An arginine stands at the end of a helix in our target, a tetratricopeptide repeat protein from Oscillatoriales, and both chains of our starting antibody Fv gather around it.

Here is the target, possibly one domain of a larger protein: MEISDQAWNNLCWFGSLRGEAEAVIPACEQAVTLEPEEAGPRGNLGIAKALTGDKEAAIQEFQAYIELSDNPGANRQVQGYINTLSAGENPFTEAEIQRLLGE

And here is the starting antibody: VH: EVQLVESGGGLVQPGGSLRLSCAASGFTLSGYGMHWVRQAPGKGLEWVAYILPIISRTSYADSVKGRFTISADTSKNTAYLQMNSLRAEDTAVYYCARDNSDINSEDEKKQAYALDYWGQGTLVTVSS VL: DIQMTQSPSSLSASVGDRVTITCRASQSVYRLLAWYQQKPGKAPKLLIYSASSLQSGVPSRFSGSRSGTDFTLTISSLQPEDFATYYCQQNFLKPYTFGQGTKVEIK

Predicted structure:
């Protein structure tokens, strides 16, 4: 099986939402390195950083997401994450994780 | 044809060590989650350990943490379970299994982590 | 750890019967639940993954469903070859725990 460049971003996303955020941070960082102009990897790294308690790094990655993304709906959602983190709270509640997994 | 073949089981005294091997064929091990699952005689299934070789991600059941080490040698397409400080309660058939997550897919339905291929098992008996 | 409680522990049924086995998770595992069949002396075989997706090669009489943290395996018309022990496993959070098993005996 050939390992695609997309695999790193997939590991980042699904691993983070499956309670393995700390373990997949290297995959998240690799995804950003391979696709530095894509918003998606930044958003996923931001989620992993938030889930591991690094709120400052999470905000930085979400800000980078918004700078790279031209999707107003996605940008409003990510700005909401920034606002929640800036208030000292965790936006990635059980309900939000359920929503992100399409449940 | 996907195949997993375990080896290395046997009789060992308490406190001893064994290394189990899981030789894989029909797929490249590096991108797949590989698991060890054990079953004590007459008992149910117990998950033991996991590795995703491409990122060297490992995890263990609490009952074996600190005593067992899962590893993979991608050049030999083989996963291993090093078992140290063995106890009577480690007596079981040990299966290796592959999970069915497709790391190349964005599709959440392809991220199931269920064990779709299993080896035949190898018996480990820990007894004086 | 997430506990997976299976019921019943065993059941007897006749060929052609509809059989249901349930598995309850002690907390949400989302859709990450699998069902396995194991016959004596053999390795387990995957039947259902992601709560309701049928594994390739598994007969369509097997199905899975989810309601919150309750999961059900259904065999719509039991066949003689369905003699086995059935296990659920949650695949969400380590340790990836199994239920204790349900032995299905054909009467």
């Amino acid at each position: 099986m050939e390992i695609s460049d997309q695999a790193w971003n997939n590991l980042c996303w699904f691993g983070s939402l499956r309670g393995e955020a700390e373990a997949v941070i290297p995959a998240c960082e690799q995804a950003v390195t391979l696709e530095p102009e894509e918003a998606g990897p930044r958003g996923n790294l931001g989620i992993a950083k938030a889930l591991t308690g690094d709120k400052e790094a999470a905000i930085q990655e979400f800000q980078a997401y918004i700078e790279l993304s031209d999707n107003p709906g996605a940008n409003r959602q990510v700005q909401g994450y920034i606002n929640t983190l800036s208030a000292g709270e965790n936006p990635f509640t059980e309900a939000e994780i359920q929503r992100l997994l399409g449940e | 044809e996907v195949q997993l073949v375990e080896s290395g089981g046997g009789l060992v005294q308490p406190g001893g060590s064994l290394r189990l091997s899981c030789a894989a064929s029909g797929f490249t091990l590096s991108g797949y989650g590989m698991h060890w699952v054990r079953q004590a005689p007459g008992k149910g299934l117990e998950w033991v350990a996991y590795i995703l070789p491409i990122i060297s991600r490992t995890s263990y059941a609490d009952s074996v943490k600190g005593r067992f080490t899962i590893s993979a040698d991608t050049s030999k397409n083989t996963a291993y379970l090093q078992m140290n400080s063995l106890r009577a309660e480690d007596t079981a058939v040990y299966y290796c299994a592959r999970d069915n997550s497709d790391i190349n897919s964005e599709d959440e339905k392809k991220q199931a982590y269920a064990l779709d291929y299993w080896g035949q098992g190898t018996l480990v008996t820990v007894s004086s | 750890d997430i506990q997976m409680t299976q019921s019943p522990s065993s059941l007897s049924a006749s060929v052609g019967d509809r059989v249901t086995i349930t598995c309850r998770a002690s907390q949400s595992v989302y859709r990450l639940l699998a069902w396995y069949q194991q016959k004596p002396g053999k390795a387990p075989k995957l039947l259902i993954y992601s709560a309701s997706s049928l594994q390739s090669g598994v007969p369509s009489r097997f199905s899975g469903s989810r309601s919150g943290t309750d999961f059900t395996l259904t065999i719509s018309s039991l066949q003689p070859e369905d003699f086995a022990t059935y296990y659920c496993q949650q695949n969400f959070l380590k340790p990836y725990t199994f239920g204790q098993g349900t032995k299905v005996e054909i009467k």

Every structure and binding effect I describe is a model's prediction, and none is an experimental finding. Numbering runs sequentially along each chain. Antibody residues are labelled heavy-chain or light-chain, and the residues they touch belong to the target.

That arginine is R18. Heavy-chain CDR-H3 lies along the helix leading up to it, past Q6, N10 and F14, while light-chain CDR-L1 reaches Q98, L101 and E103. Each mutant is built on the best design so far, the incumbent, and compared with it.

We begin with heavy-chain I103L and light-chain R31K. The isoleucine packs against I3, A7 and L11, and both old residues make backbone hydrogen bonds, to N10 and E103 respectively. Predicted binding is greatly diminished. The mutant has no reliable pose, so we cannot tell why these conservative changes cost so much.

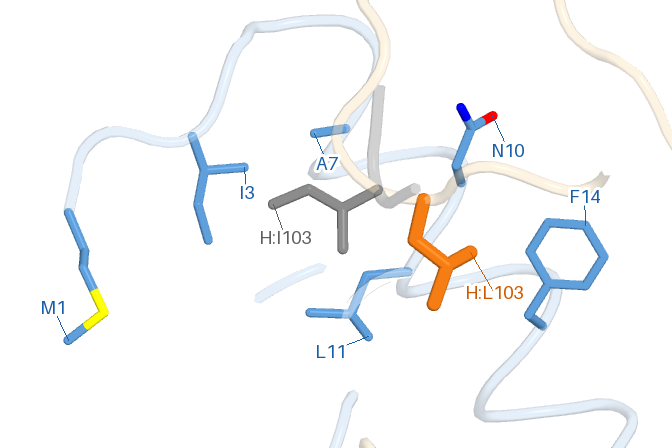
Heavy-chain I103L near I3, A7, N10 and L11, with the old side chain gray, the new one orange and target residues blue. In every panel, a dashed line is a polar contact in that particular model; the discussion ignores those that don't recur across predictions.

Next come heavy-chain G31F and S105N. The glycine only grazes M1 and I3, and the serine has a backbone hydrogen bond to N10. The pair seems to hurt modelled binding, and the pose becomes uncertain. Both side chains grow, so crowding is possible at either position.

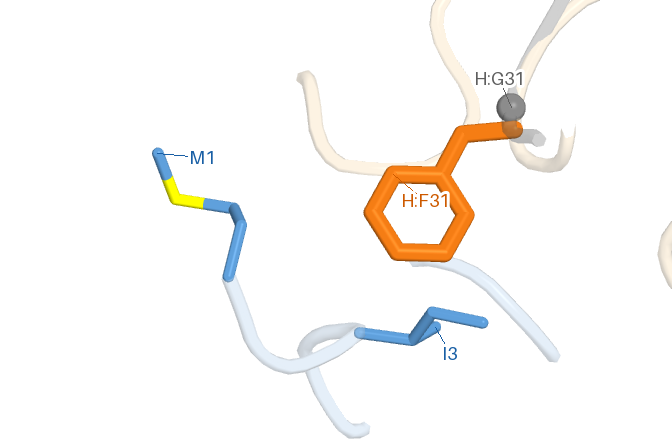
Heavy-chain G31F beside target M1 and I3.

Now take heavy-chain I103L with Q111P, changing the isoleucine over I3, A7 and L11 and a glutamine resting on F14. Compared with the incumbent, this mutant shows a large loss of predicted affinity. No dependable complex emerges. Proline could distort CDR-H3, but this pairing cannot separate the mutations.

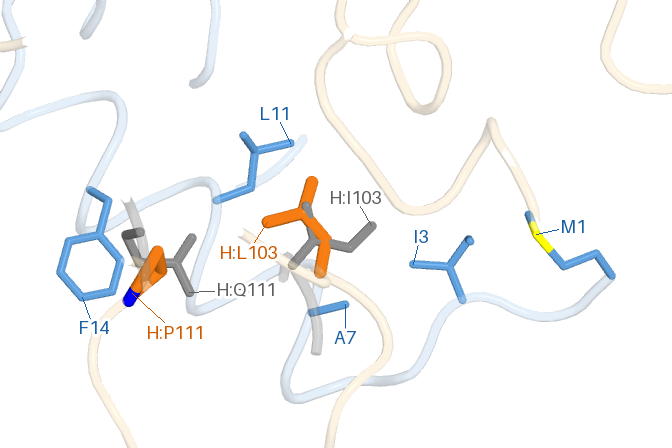
Heavy-chain I103L and Q111P, with target I3, A7, L11 and F14.

Here we examine heavy-chain I103L with E106S. The isoleucine covers the same hydrophobic patch, and the glutamate lies against Q6 and hydrogen-bonds to it. Computed binding is diminished, with no trustworthy pose. Serine may be too short to reach Q6, though the leucine could also contribute.

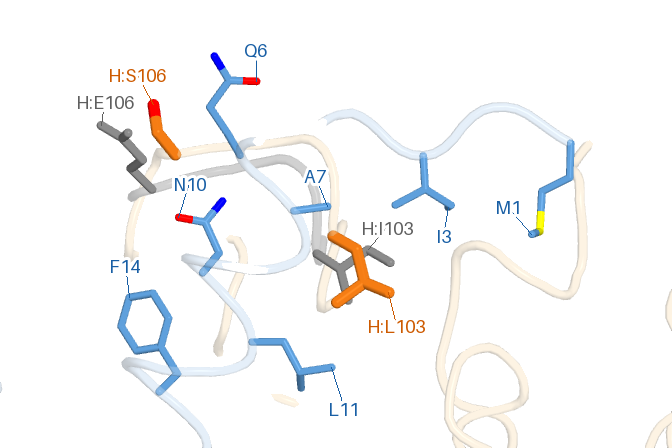
Heavy-chain I103L and E106S, with target Q6, A7, N10 and L11.

What about heavy-chain Q111P alone, replacing the glutamine on F14? It seems to hurt predicted binding badly, and the model cannot place the antibody with confidence. So this proline is sufficient for a large loss. It restricts the backbone and removes an amide hydrogen, which probably disturbs the loop's shape.

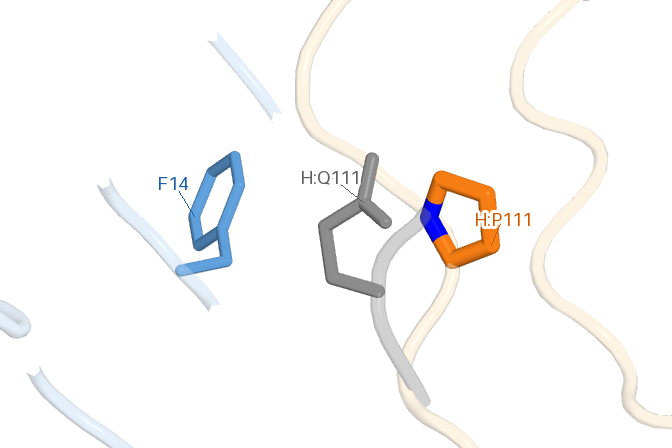
Heavy-chain Q111P near target F14, with the mutant laid onto the earlier design's pose.

We turn to heavy-chain I55L and light-chain L32P. The isoleucine brushes W8, L11 and A23, and the leucine makes only glancing contact with R18. Against the incumbent, predicted affinity falls steeply, and the pose is unresolved. Such light contacts explain little, although proline might reshape CDR-L1.

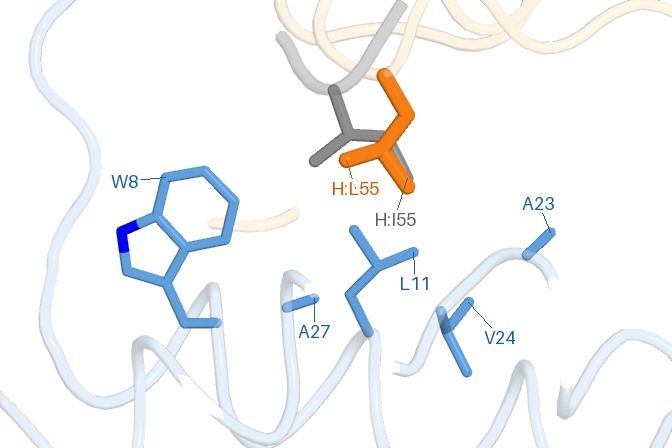
Heavy-chain I55L near target W8, L11 and A23.

Consider heavy-chain Y32W and S105G. The tyrosine leans on M1, and the serine supplies its backbone bond to N10. Binding is greatly diminished in the prediction, again without a settled pose. Tryptophan may be too bulky, or glycine may loosen CDR-H3.

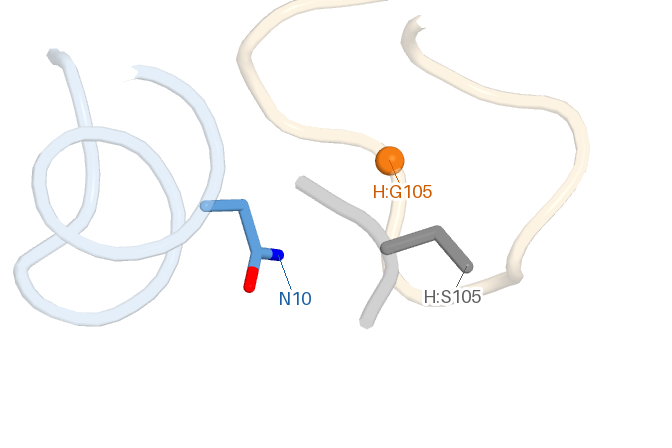
Heavy-chain S105G beside target N10.

Now heavy-chain R57L joins I103L. The arginine, in CDR-H2, rests against A23, and the isoleucine still covers I3, A7 and L11. This combination seems to help predicted binding, and it becomes the incumbent.

Heavy-chain L57 lies against E20, and heavy-chain I55 now packs on L11. Heavy-chain L103 keeps the backbone bond to N10 but gives up the isoleucine's packing. After its earlier losing combinations, we learn that leucine here can be tolerated. It is tempting to credit R57L, but neither mutation is tested alone.

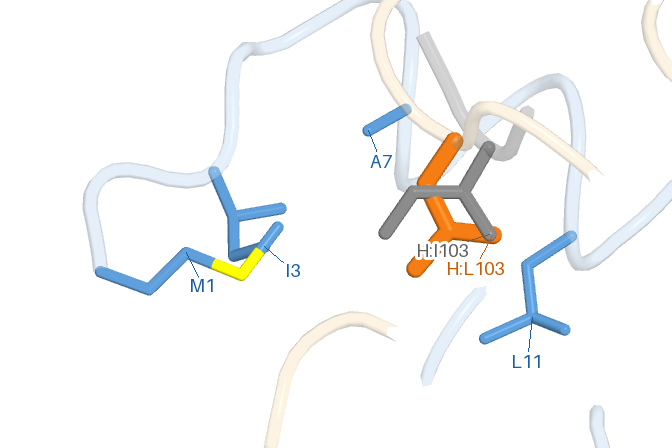
Heavy-chain I103L with target M1, I3, A7 and L11.

Next is light-chain L32F, at a leucine that now sits against R18. Compared with the incumbent, the mutant shows a gain in predicted affinity, and we keep it. The phenylalanine touches both R18 and L101, while heavy-chain L57 adds A23 and heavy-chain Q111 adds N10. This gain belongs to a single mutation. A broad aromatic ring plausibly fills the space better and offers a good surface to arginine.

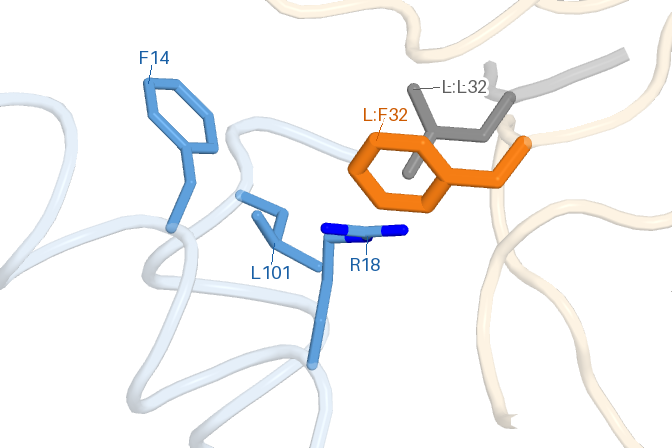
Light-chain L32F among target F14, R18 and L101.

Here we examine heavy-chain S105T and light-chain F92D. The serine bonds to N10 through its backbone, and the phenylalanine packs against R18. Modelled binding is greatly diminished.

Yet the threonine keeps the N10 bond, and the aspartate forms a salt bridge with R18. Other contacts reshuffle, with heavy-chain Y113 leaving F14 and heavy-chain E108 reaching L101. The contacts do not readily explain so large a loss. Perhaps the salt bridge cannot repay the lost aromatic cover, or the branched threonine strains the loop.

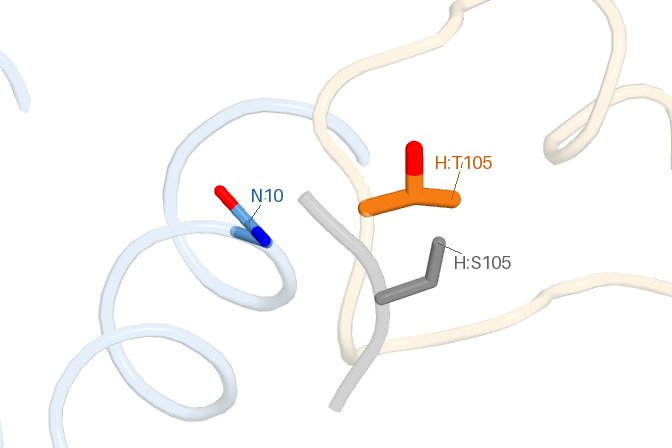
Heavy-chain S105T beside target N10.

Then come heavy-chain N104D and light-chain Y30N. The asparagine hydrogen-bonds to S4 and to the backbone of E2 and S4. The tyrosine spreads over I97, Q98 and L101 and bonds to the backbone of E94. Together the mutations seem to help computed binding, and both carry forward.

Heavy-chain D104 retains only the bond to the S4 side chain. Light-chain N30 stays on L101 and hydrogen-bonds to Q98, as light-chain S28 now does too, while light-chain F92 reaches L101. Small polar partners may suit Q98, though either mutation could drive the gain.

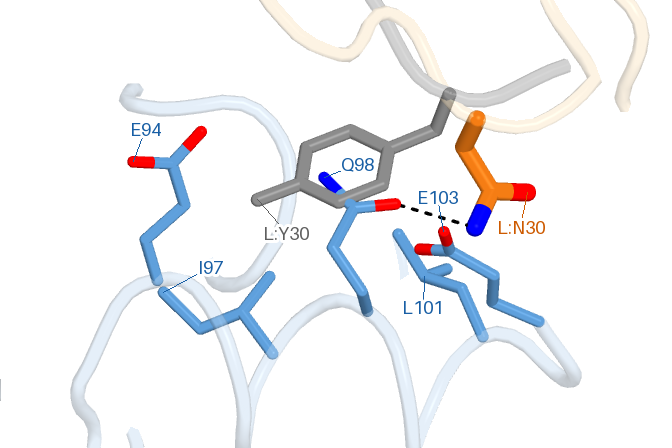
Light-chain Y30N with target E94, I97, Q98 and L101.

Now take heavy-chain E108I and Y113E. The glutamate lies on F14, and the tyrosine on F14 and R18. Relative to the incumbent, predicted affinity rises, so this mutant takes over.

The isoleucine spans F14 and L101, and the new glutamate packs against R18 without a modelled salt bridge. Heavy-chain Q111 and A112 gain backbone bonds to R18, and heavy-chain E106 regains its bond to Q6. Heavy-chain Q111 leaves N10, and light-chain F32 leaves L101. The pair plausibly sorts the chemistry better, with hydrocarbon on the hydrophobic patch and negative charge near the arginine.

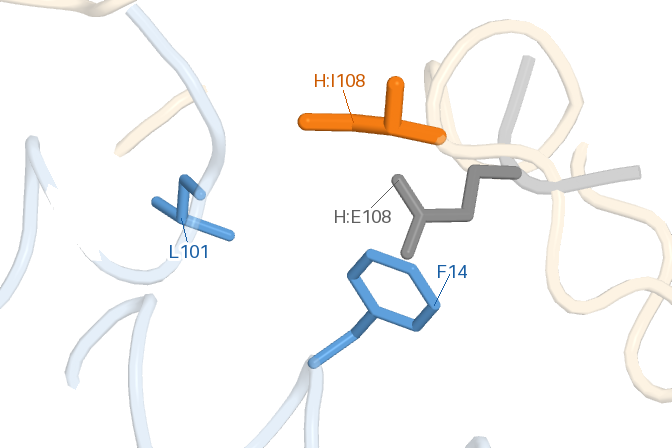
Heavy-chain E108I with target F14 and L101.

Here are heavy-chain L57D and E106S. The leucine covers E20 and A23, and the glutamate packs and hydrogen-bonds with Q6. Expected binding is greatly diminished, and no convincing pose remains. Aspartate might be repelled by E20, as neither arginine nor leucine would be, and serine might again fall short of Q6.

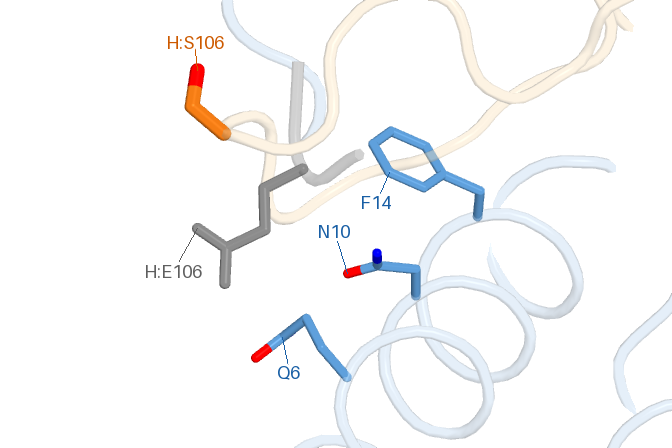
Heavy-chain E106S near target Q6, N10 and F14, with the mutant laid onto the earlier design's pose.

We move to heavy-chain D104Y and light-chain L93F. The aspartate hydrogen-bonds to S4, and the leucine touches R18. These seem to hurt predicted binding.

The tyrosine packs on M1 and I3, and the phenylalanine on R18 and G19. Despite added contacts elsewhere, the S4 bond disappears, along with the backbone bonds from heavy-chain L103 and S105 to N10 and the bond from heavy-chain E106 to Q6. I infer that the extra bulk shifts CDR-H3 off its polar partners.

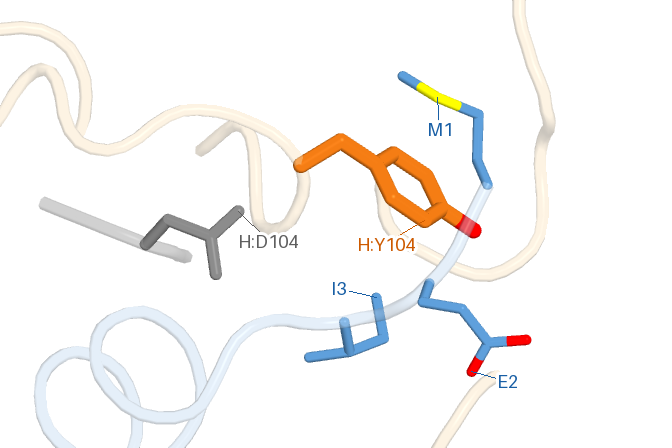
Heavy-chain D104Y near target M1, E2 and I3, with the old binder laid onto the new pose.

Now consider heavy-chain A112P and light-chain S28Y. The alanine has a backbone bond to R18, and the serine hydrogen-bonds to Q98. Compared with the incumbent, the mutant loses predicted affinity. The proline scarcely reaches R18. The tyrosine packs on Q98 and E103, while light-chain N30 trades its Q98 bond and L101 contact for packing on E103. The lost hydrogen bonds at either site could account for the decline.

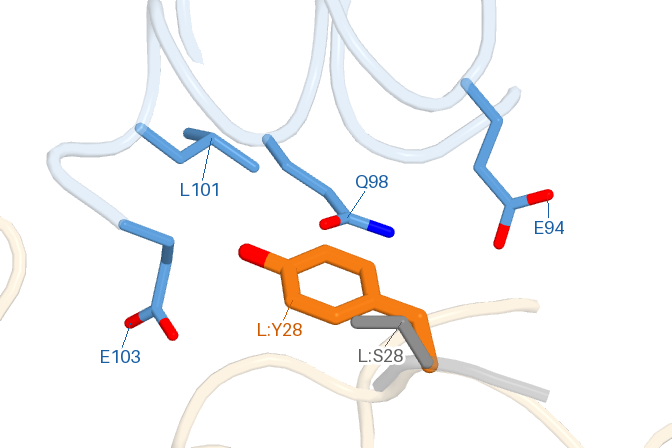
Light-chain S28Y with target E94, Q98, L101 and E103.

The best design overall therefore carries heavy-chain R57L, I103L, N104D, E108I and Y113E, with light-chain Y30N and L32F. It is predicted to bind far better than the start, with a confidently modelled interface.

Here is its sequence: VH: EVQLVESGGGLVQPGGSLRLSCAASGFTLSGYGMHWVRQAPGKGLEWVAYILPIISLTSYADSVKGRFTISADTSKNTAYLQMNSLRAEDTAVYYCARDNSDLDSEDIKKQAEALDYWGQGTLVTVSS VL: DIQMTQSPSSLSASVGDRVTITCRASQSVNRFLAWYQQKPGKAPKLLIYSASSLQSGVPSRFSGSRSGTDFTLTISSLQPEDFATYYCQQNFLKPYTFGQGTKVEIK

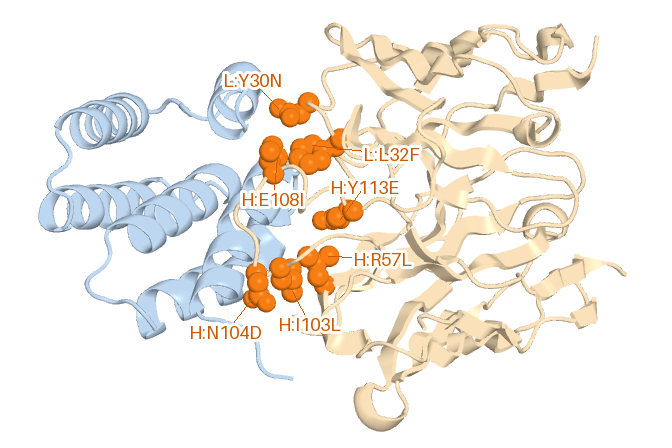
The final complex, with the target pale blue, the binder pale orange and the side chains that differ from the start as orange spheres.

So what does this target want? The predictions favor enclosing R18, with aromatic rings at light-chain 32 and 92, glutamate nearby at heavy-chain 113, and backbone bonds from heavy-chain 111 and 112 and light-chain 91. They favor hydrophobic side chains at heavy-chain 108 for F14 and L101, at heavy-chain 52 and 55 for L11, and at heavy-chain 57 over E20 and A23.

Polar partners complete the modelled interface. Heavy-chain D104 meets S4, heavy-chain E106 meets Q6, and the backbone of heavy-chain 103 and 105 holds N10. Light-chain S28 and N30 meet Q98, while light-chain K94 and R66 form salt bridges with E20 and E103.

The clearest thing to avoid is proline at heavy-chain 111. More tentatively, because these mutations come in pairs, the predictions disfavor other prolines near R18, aspartate at heavy-chain 57 or light-chain 92, replacing heavy-chain S105, shortening heavy-chain E106, and putting large rings where small polar residues already make hydrogen bonds.